User: A glutamate sits on a strand of Lachnospiraceae acyl-ACP--UDP-N-acetylglucosamine O-acyltransferase, among isoleucines and other acidic residues. What does a nanobody need to bind there?

The target sequence is: MKEYEVIQEITNACGGSNVPQTTITEMELEDIEAYVKSKHPKDFDRAVREEMEDGGVKYTLALGAVTYKYVFNEI

The starting nanobody is: QVQLQESGGGLVQAGGSLRLSCAASGNISRLKADGWYRQAPGKEREFVAGINNLGIIEYADSVKGRFTISRDNAKNTVYLQMNSLKPEDTAVYYCAVGESHHLTRPRLYKYWGQGTQVTVSS

Predicted complex (target, then binder):
Amino acid sequence: MKEYEVIQEITNACGGSNVPQTTITEMELEDIEAYVKSKHPKDFDRAVREEMEDGGVKYTLALGAVTYKYVFNEI
Amino acid sequence: QVQLQESGGGLVQAGGSLRLSCAASGNISRLKADGWYRQAPGKEREFVAGINNLGIIEYADSVKGRFTISRDNAKNTVYLQMNSLKPEDTAVYYCAVGESHHLTRPRLYKYWGQGTQVTVSS
Repeated sequence: MKEYEVIQEITNACGGSNVPQTTITEMELEDIEAYVKSKHPKDFDRAVREEMEDGGVKYTLALGAVTYKYVFNEI
Repeated sequence: QVQLQESGGGLVQAGGSLRLSCAASGNISRLKADGWYRQAPGKEREFVAGINNLGIIEYADSVKGRFTISRDNAKNTVYLQMNSLKPEDTAVYYCAVGESHHLTRPRLYKYWGQGTQVTVSS
């Protein structure tokens, strides 16, 4: 188990606004990939993972009009 | 390893201004937030201002409208412009930096400066 800051951004293009709905939470996770899969069990195969320059890990799921982004920063 | 160096403290008359600086050096690639805290004698350390790399800024209610936090990313330096200073602002001011974007929880600030004294005379 490691402590993470988890940033979730949800963008819905159908609303005419590209301002994401953003939440920042703290949680203990053993496996960040499993966390993302638990939120998107049907669509996880579409997730794109990237390592950020600041040490964070980002998952992006572009699911039609809605895009989900998850950034994990170990704290 | 991150080292922080505060500067800009001193003695000033009430109503005056000071600008604090805090330069970060070392392994700074994971840093996401910069903050200022202060501690007056006999009191607990309190949050003053914070800024993160998402552009979010927070101020303590007691300093809103008088203090401004800013950052020079090229110099890895955070600033606190303190205007309309009051004797109640007298404290040791600490800069702090963290690897979380959260601004107001002192536990999430991993590195702390040694502090600079600000004294506001009436």

Advisor: That glutamate is the target's E5, which offers both a charged tip and a short hydrocarbon stem. We can examine the site by comparing each variant with the best design so far. Every structure and every gain, loss or unchanged result here is computed rather than measured.

User: What does R30S do in the binder's CDR1?

Advisor: R30S ranks lower than the starting design. R30 hydrogen bonds to the backbone of the target's E74, whereas the serine variant has no reliable predicted placement. Serine is probably too short for that bond, and it gives up a positive charge near an acidic surface.

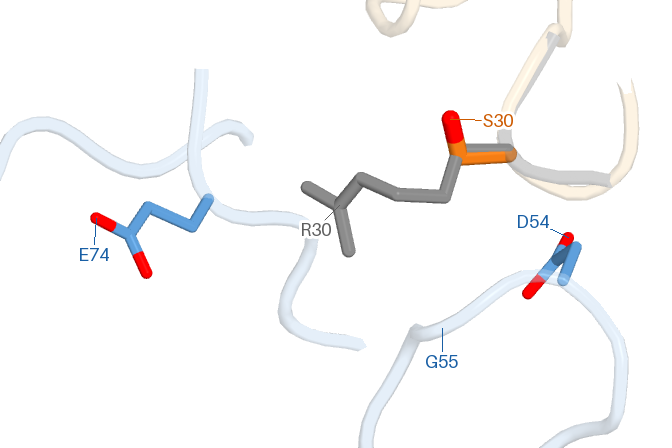
R30S overlaid on the earlier design's pose near target D54, G55 and E74, with the old side chain gray, the new one orange and target residues blue. Throughout, dashed lines are the polar contacts of just the one model drawn; a bond that most other predictions lack is treated as absent in the text.

User: What about R107L in CDR3?

Advisor: The predicted effect is negative. R107 forms salt bridges with the target's E3 and E26. Leucine has no charge to pair with either, which may be why the model cannot settle on a complex.

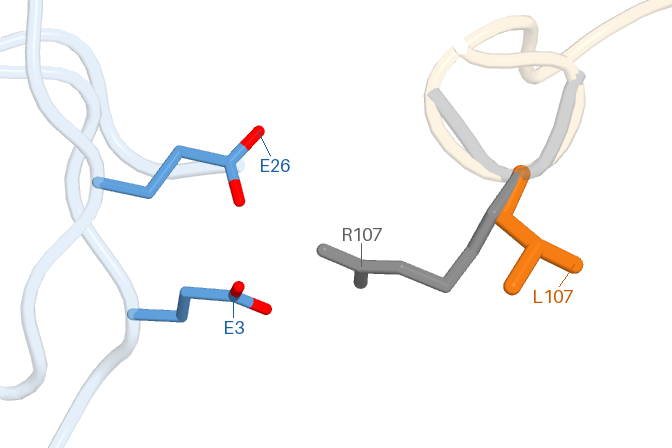
R107L overlaid on the earlier design's pose, with target E3 and E26.

User: And L108H, next door?

Advisor: L108H is expected to hurt. L108 rests against the target's E26, and with histidine the binding arrangement becomes uncertain. A polar ring may fit this spot less well than leucine's branched hydrocarbon.

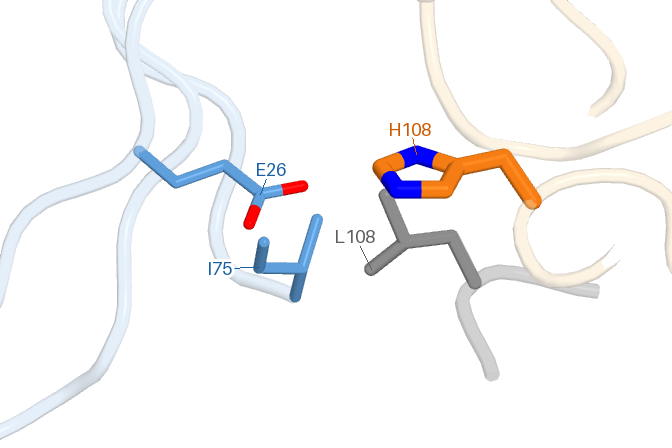
L108H beside target E26 and I75.

User: How does R105M fare?

Advisor: This variant is less likely to bind, by the model. R105 makes a salt bridge with the target's E26, and the methionine variant cannot be placed with confidence. Methionine is long and flexible too, so the missing polar, charged tip is the likely cause.

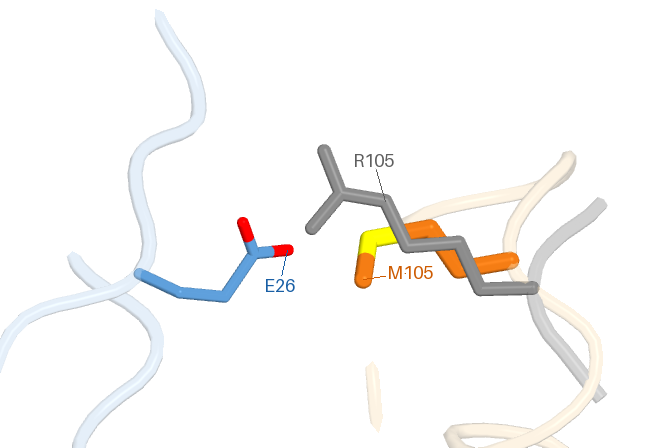
R105M beside target E26.

User: What happens with R105K?

Advisor: Predicted affinity is about unchanged, so R105 stays. Lysine keeps the salt bridge to the target's E26, although the binder's L108 loses its contact with that residue. Either positive group seems adequate here.

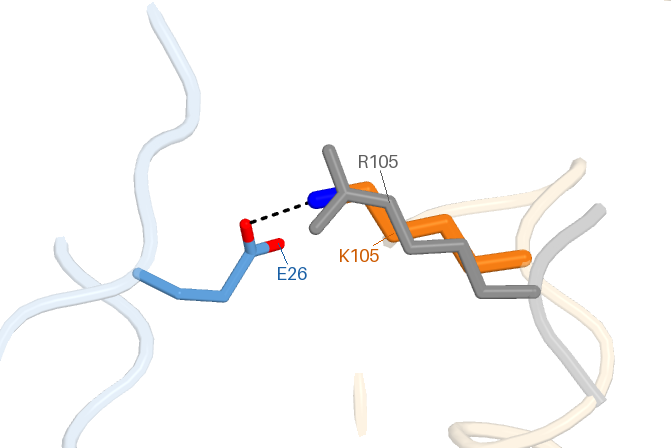
R105K with target E26.

User: What does S29D do in CDR1?

Advisor: Predicted affinity falls. S29 only grazes the target's E53 and D54, and the aspartate variant yields no dependable complex. A negative charge beside those acids plausibly repels them, so even a position with little contact can matter.

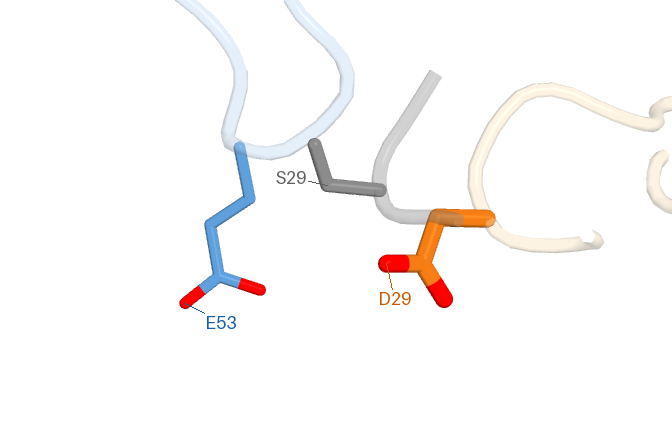
S29D near target E53.

User: How about R30Y?

Advisor: R30Y ranks lower. Arginine's hydrogen bond to the backbone of target E74 has no identifiable replacement, because the variant's placement is uncertain. Since both small serine and bulky tyrosine fall short, arginine's charge or flexible reach may be what counts in the starting design.

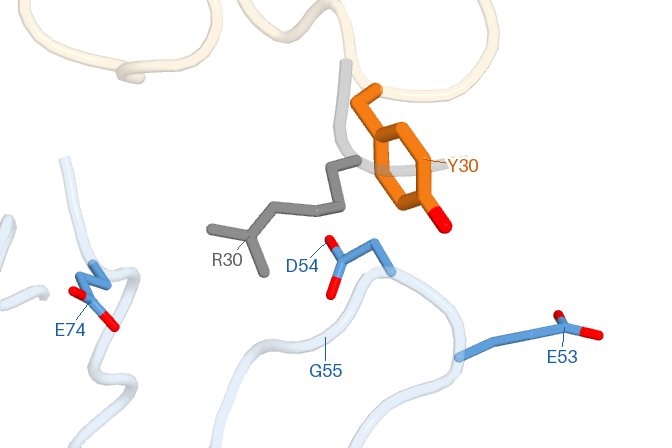
R30Y among target E53, D54, G55 and E74.

User: And R107K?

Advisor: The substitution is expected to hurt, leaving the starting nanobody as the best design so far. Lysine keeps the charge, yet the model finds no convincing arrangement. Arginine's broad guanidinium group may span the target's E3 and E26 in a way that lysine's amine cannot. A swap tolerated at binder position 105 therefore does not transfer to 107.

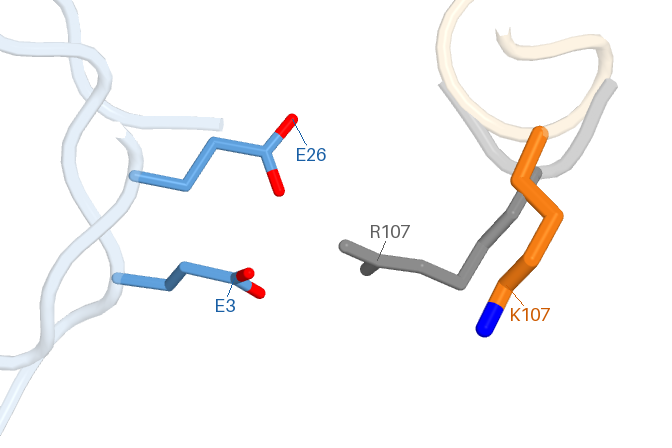
R107K with target E3 and E26.

User: What does H102L do in CDR3?

Advisor: Predicted affinity rises sharply, and this variant becomes the best design so far. H102 only brushes the target's E5, while leucine nestles against E5, I24 and E26. It probably suits the nonpolar surface formed by the isoleucine and the glutamate stems.

Other contacts shift too. Binder L54 now meets target I7, and binder I56 meets target I24. Binder K32 trades its backbone hydrogen bond and packing with target D54 for a salt bridge, while binder R30 loses its bond to target E74. Some of the gain may come from this wider adjustment.

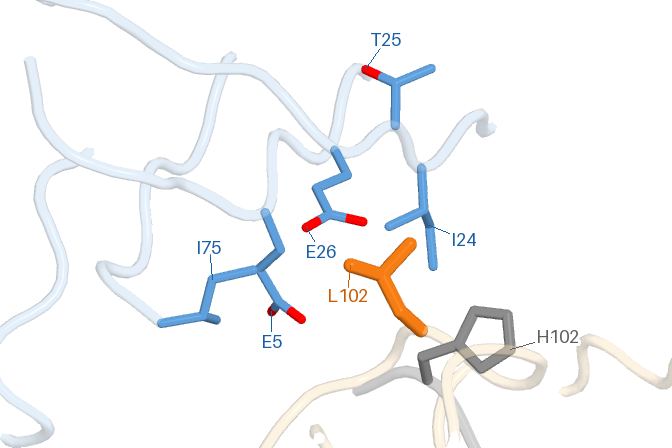
H102L among target E5, I24, T25, E26 and I75.

User: From there, what about L102T?

Advisor: The predicted effect is strongly negative, so L102 stays. Threonine hydrogen bonds to the target's E5 and E26, and its backbone also bonds to E5. It still lies against E26, as the binder's R105 now does, but leucine's packing with target E5 and I24 is gone. Polar groups must shed water to pair up, so the new bonds may repay less than the nonpolar contact they replace.

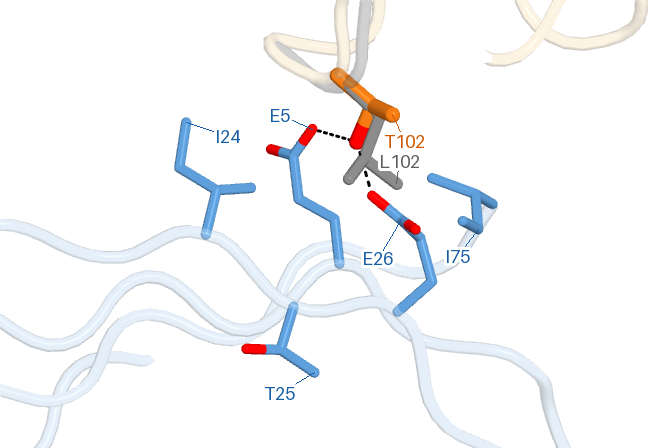
L102T among target E5, I24, T25, E26 and I75.

User: How does L108F fare?

Advisor: It ranks lower. In the best design so far, L108 lies against the target's I75, whereas phenylalanine contacts E26 instead. Binder L54 gains contact with target I24, but that does not compensate. Together with the histidine result, this suggests that rings fit here less well than leucine.

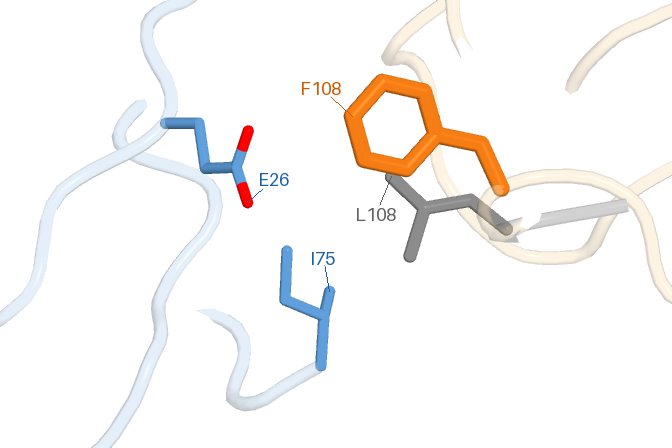
L108F with target E26 and I75.

User: What happens with S100F?

Advisor: The variant is more likely to bind, by the model, and S100F joins H102L in the best design so far. Serine's hydrogen bond to the target's E5 gives way to a ring lying against E5, N73, E74 and I75. Binder I56 also reaches target T22, and the backbone of binder L102 bonds to E5. Covering the target's C-terminal end appears to be worth more than the serine bond.

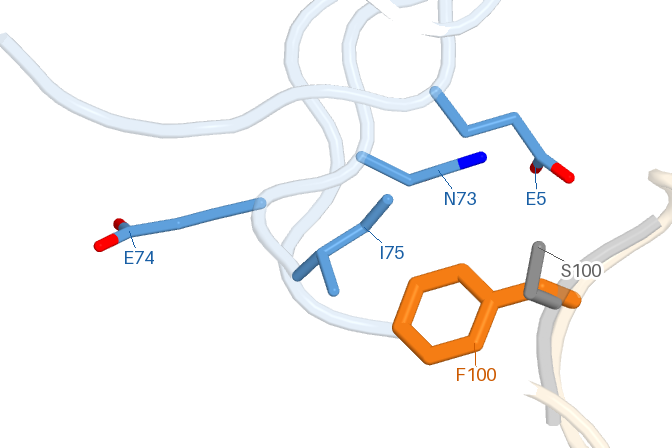
S100F beside target E5, N73, E74 and I75.

User: And H101E?

Advisor: Predicted affinity falls steeply. H101 hydrogen bonds to the target's E5 through both backbone and side chain, and sits against E5 and I7. With glutamate there is no trustworthy complex to inspect, but repulsion from E5 is a likely explanation.

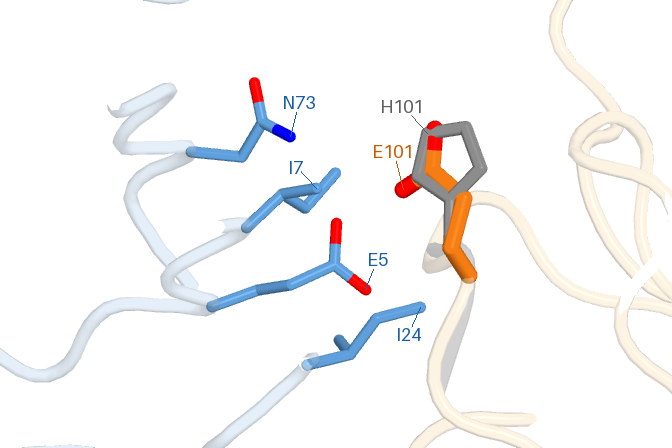
H101E overlaid on the earlier design's pose, with target E5, I7, I24 and N73.

User: What does R105S do?

Advisor: The predicted effect is roughly neutral, and R105 is retained. Serine replaces the salt bridge to the target's E26 with a hydrogen bond. With lysine also tolerated and methionine not, a polar partner for E26 may be enough. However, the methionine variant comes from the starting design, which could depend more on this position.

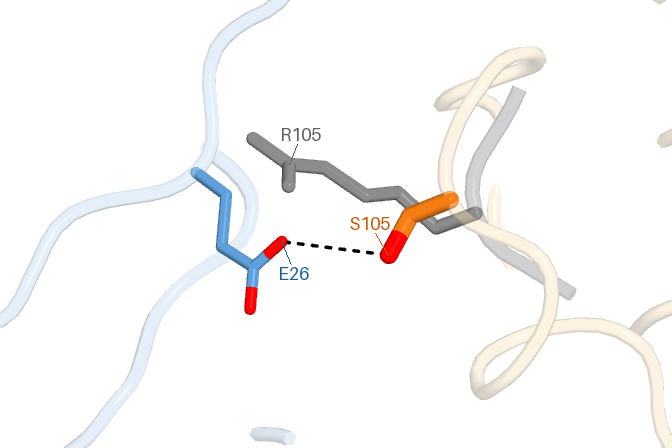
R105S beside target E26.

User: How about F100T?

Advisor: F100T ranks far lower. Phenylalanine covers the target's E5, N73, E74 and I75, while threonine scarcely reaches E5 and I75. Binder H101 gains contact with target I24, but binder I56 loses target T22. Threonine seems to supply neither the ring's coverage nor the original serine's hydrogen bond.

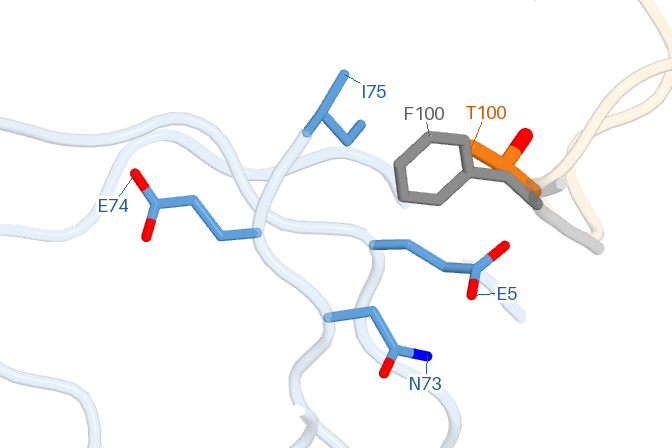
F100T beside target E5, N73, E74 and I75.

User: What does L54F do in CDR2?

Advisor: It ranks about the same, so L54 stays. Leucine touches the target's I7, and phenylalanine extends that contact to T22 and I24, with binder H101 also meeting I24. The contacts do not explain why the extra coverage brings no gain.

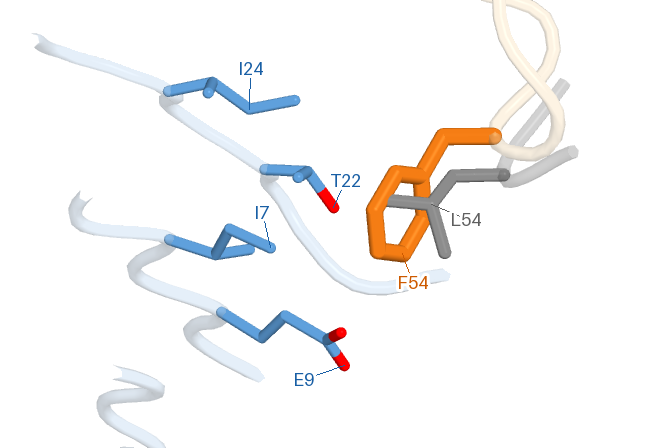
L54F near target I7, E9, T22 and I24.

User: And H101L?

Advisor: H101L is expected to hurt. Leucine keeps the backbone hydrogen bond to the target's E5 and lies against I7 and I24, but lacks histidine's side-chain bond and packing with E5. Binder L54 and I56 also lose their contacts with target I7 and T22, respectively. Given the glutamate result, this position seems to favor a side chain that can both pack and donate a hydrogen bond.

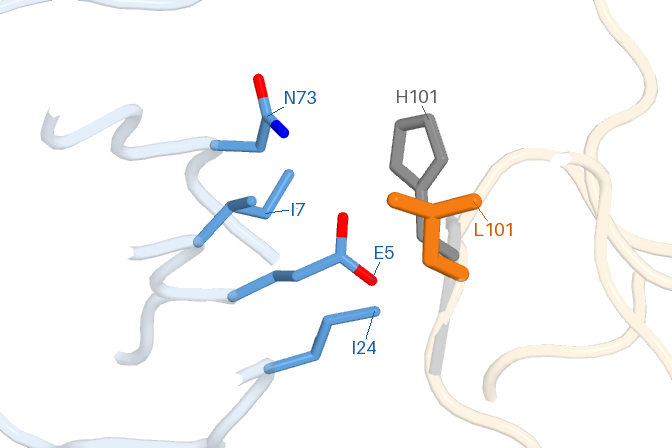
H101L among target E5, I7, I24 and N73.

User: What happens with D34T in CDR1?

Advisor: Predicted affinity holds about level, and D34 is kept. Neither aspartate nor threonine makes a consistent contact with the target, which may be why removing this negative charge changes little.

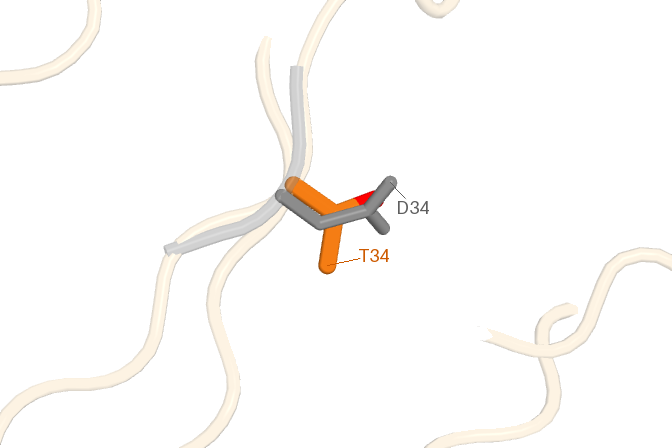
D34T, with no target residue close enough to be drawn.

User: Which design comes out best overall?

Advisor: The one carrying H102L and S100F. It ranks far higher than the starting nanobody, and its interface is predicted with confidence.

Its sequence is: QVQLQESGGGLVQAGGSLRLSCAASGNISRLKADGWYRQAPGKEREFVAGINNLGIIEYADSVKGRFTISRDNAKNTVYLQMNSLKPEDTAVYYCAVGEFHLLTRPRLYKYWGQGTQVTVSS

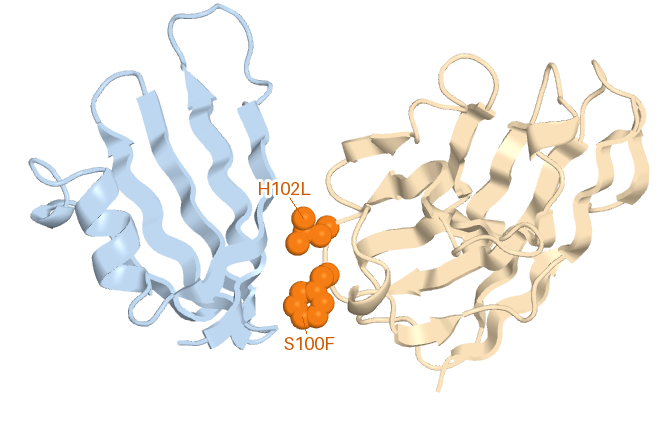
The whole final complex, with the target pale blue, the binder pale orange and the side chains changed by S100F and H102L as orange spheres.

User: So what does this target want from a binder?

Advisor: The predictions favor a CDR3 that surrounds the target's E5 with close packing and well-placed hydrogen bonds. That means an aromatic ring at binder position 100 to cover target N73 through I75, histidine at 101 to bond with E5, and leucine at 102 against target E5, I24, T25 and E26. Although the site is acidic, both predicted gains come from nonpolar side chains.

Around that core, the model prefers arginine at binder position 107 to bridge target E3 and E26, a positive or hydrogen-bonding side chain at 105 for E26, and leucine at 108 against target I75. Binder L54 and I56 cover target I7, T22 and I24, and binder K32 pairs with target D54, though no variant probes positions 32 or 56.

In the binder, the predictions argue against acidic residues at 29 or 101, leucine at 101, threonine at 100 or 102, rings at 108, and even lysine at 107. At least in the starting design, they also disfavor methionine at 105 and serine or tyrosine in place of R30.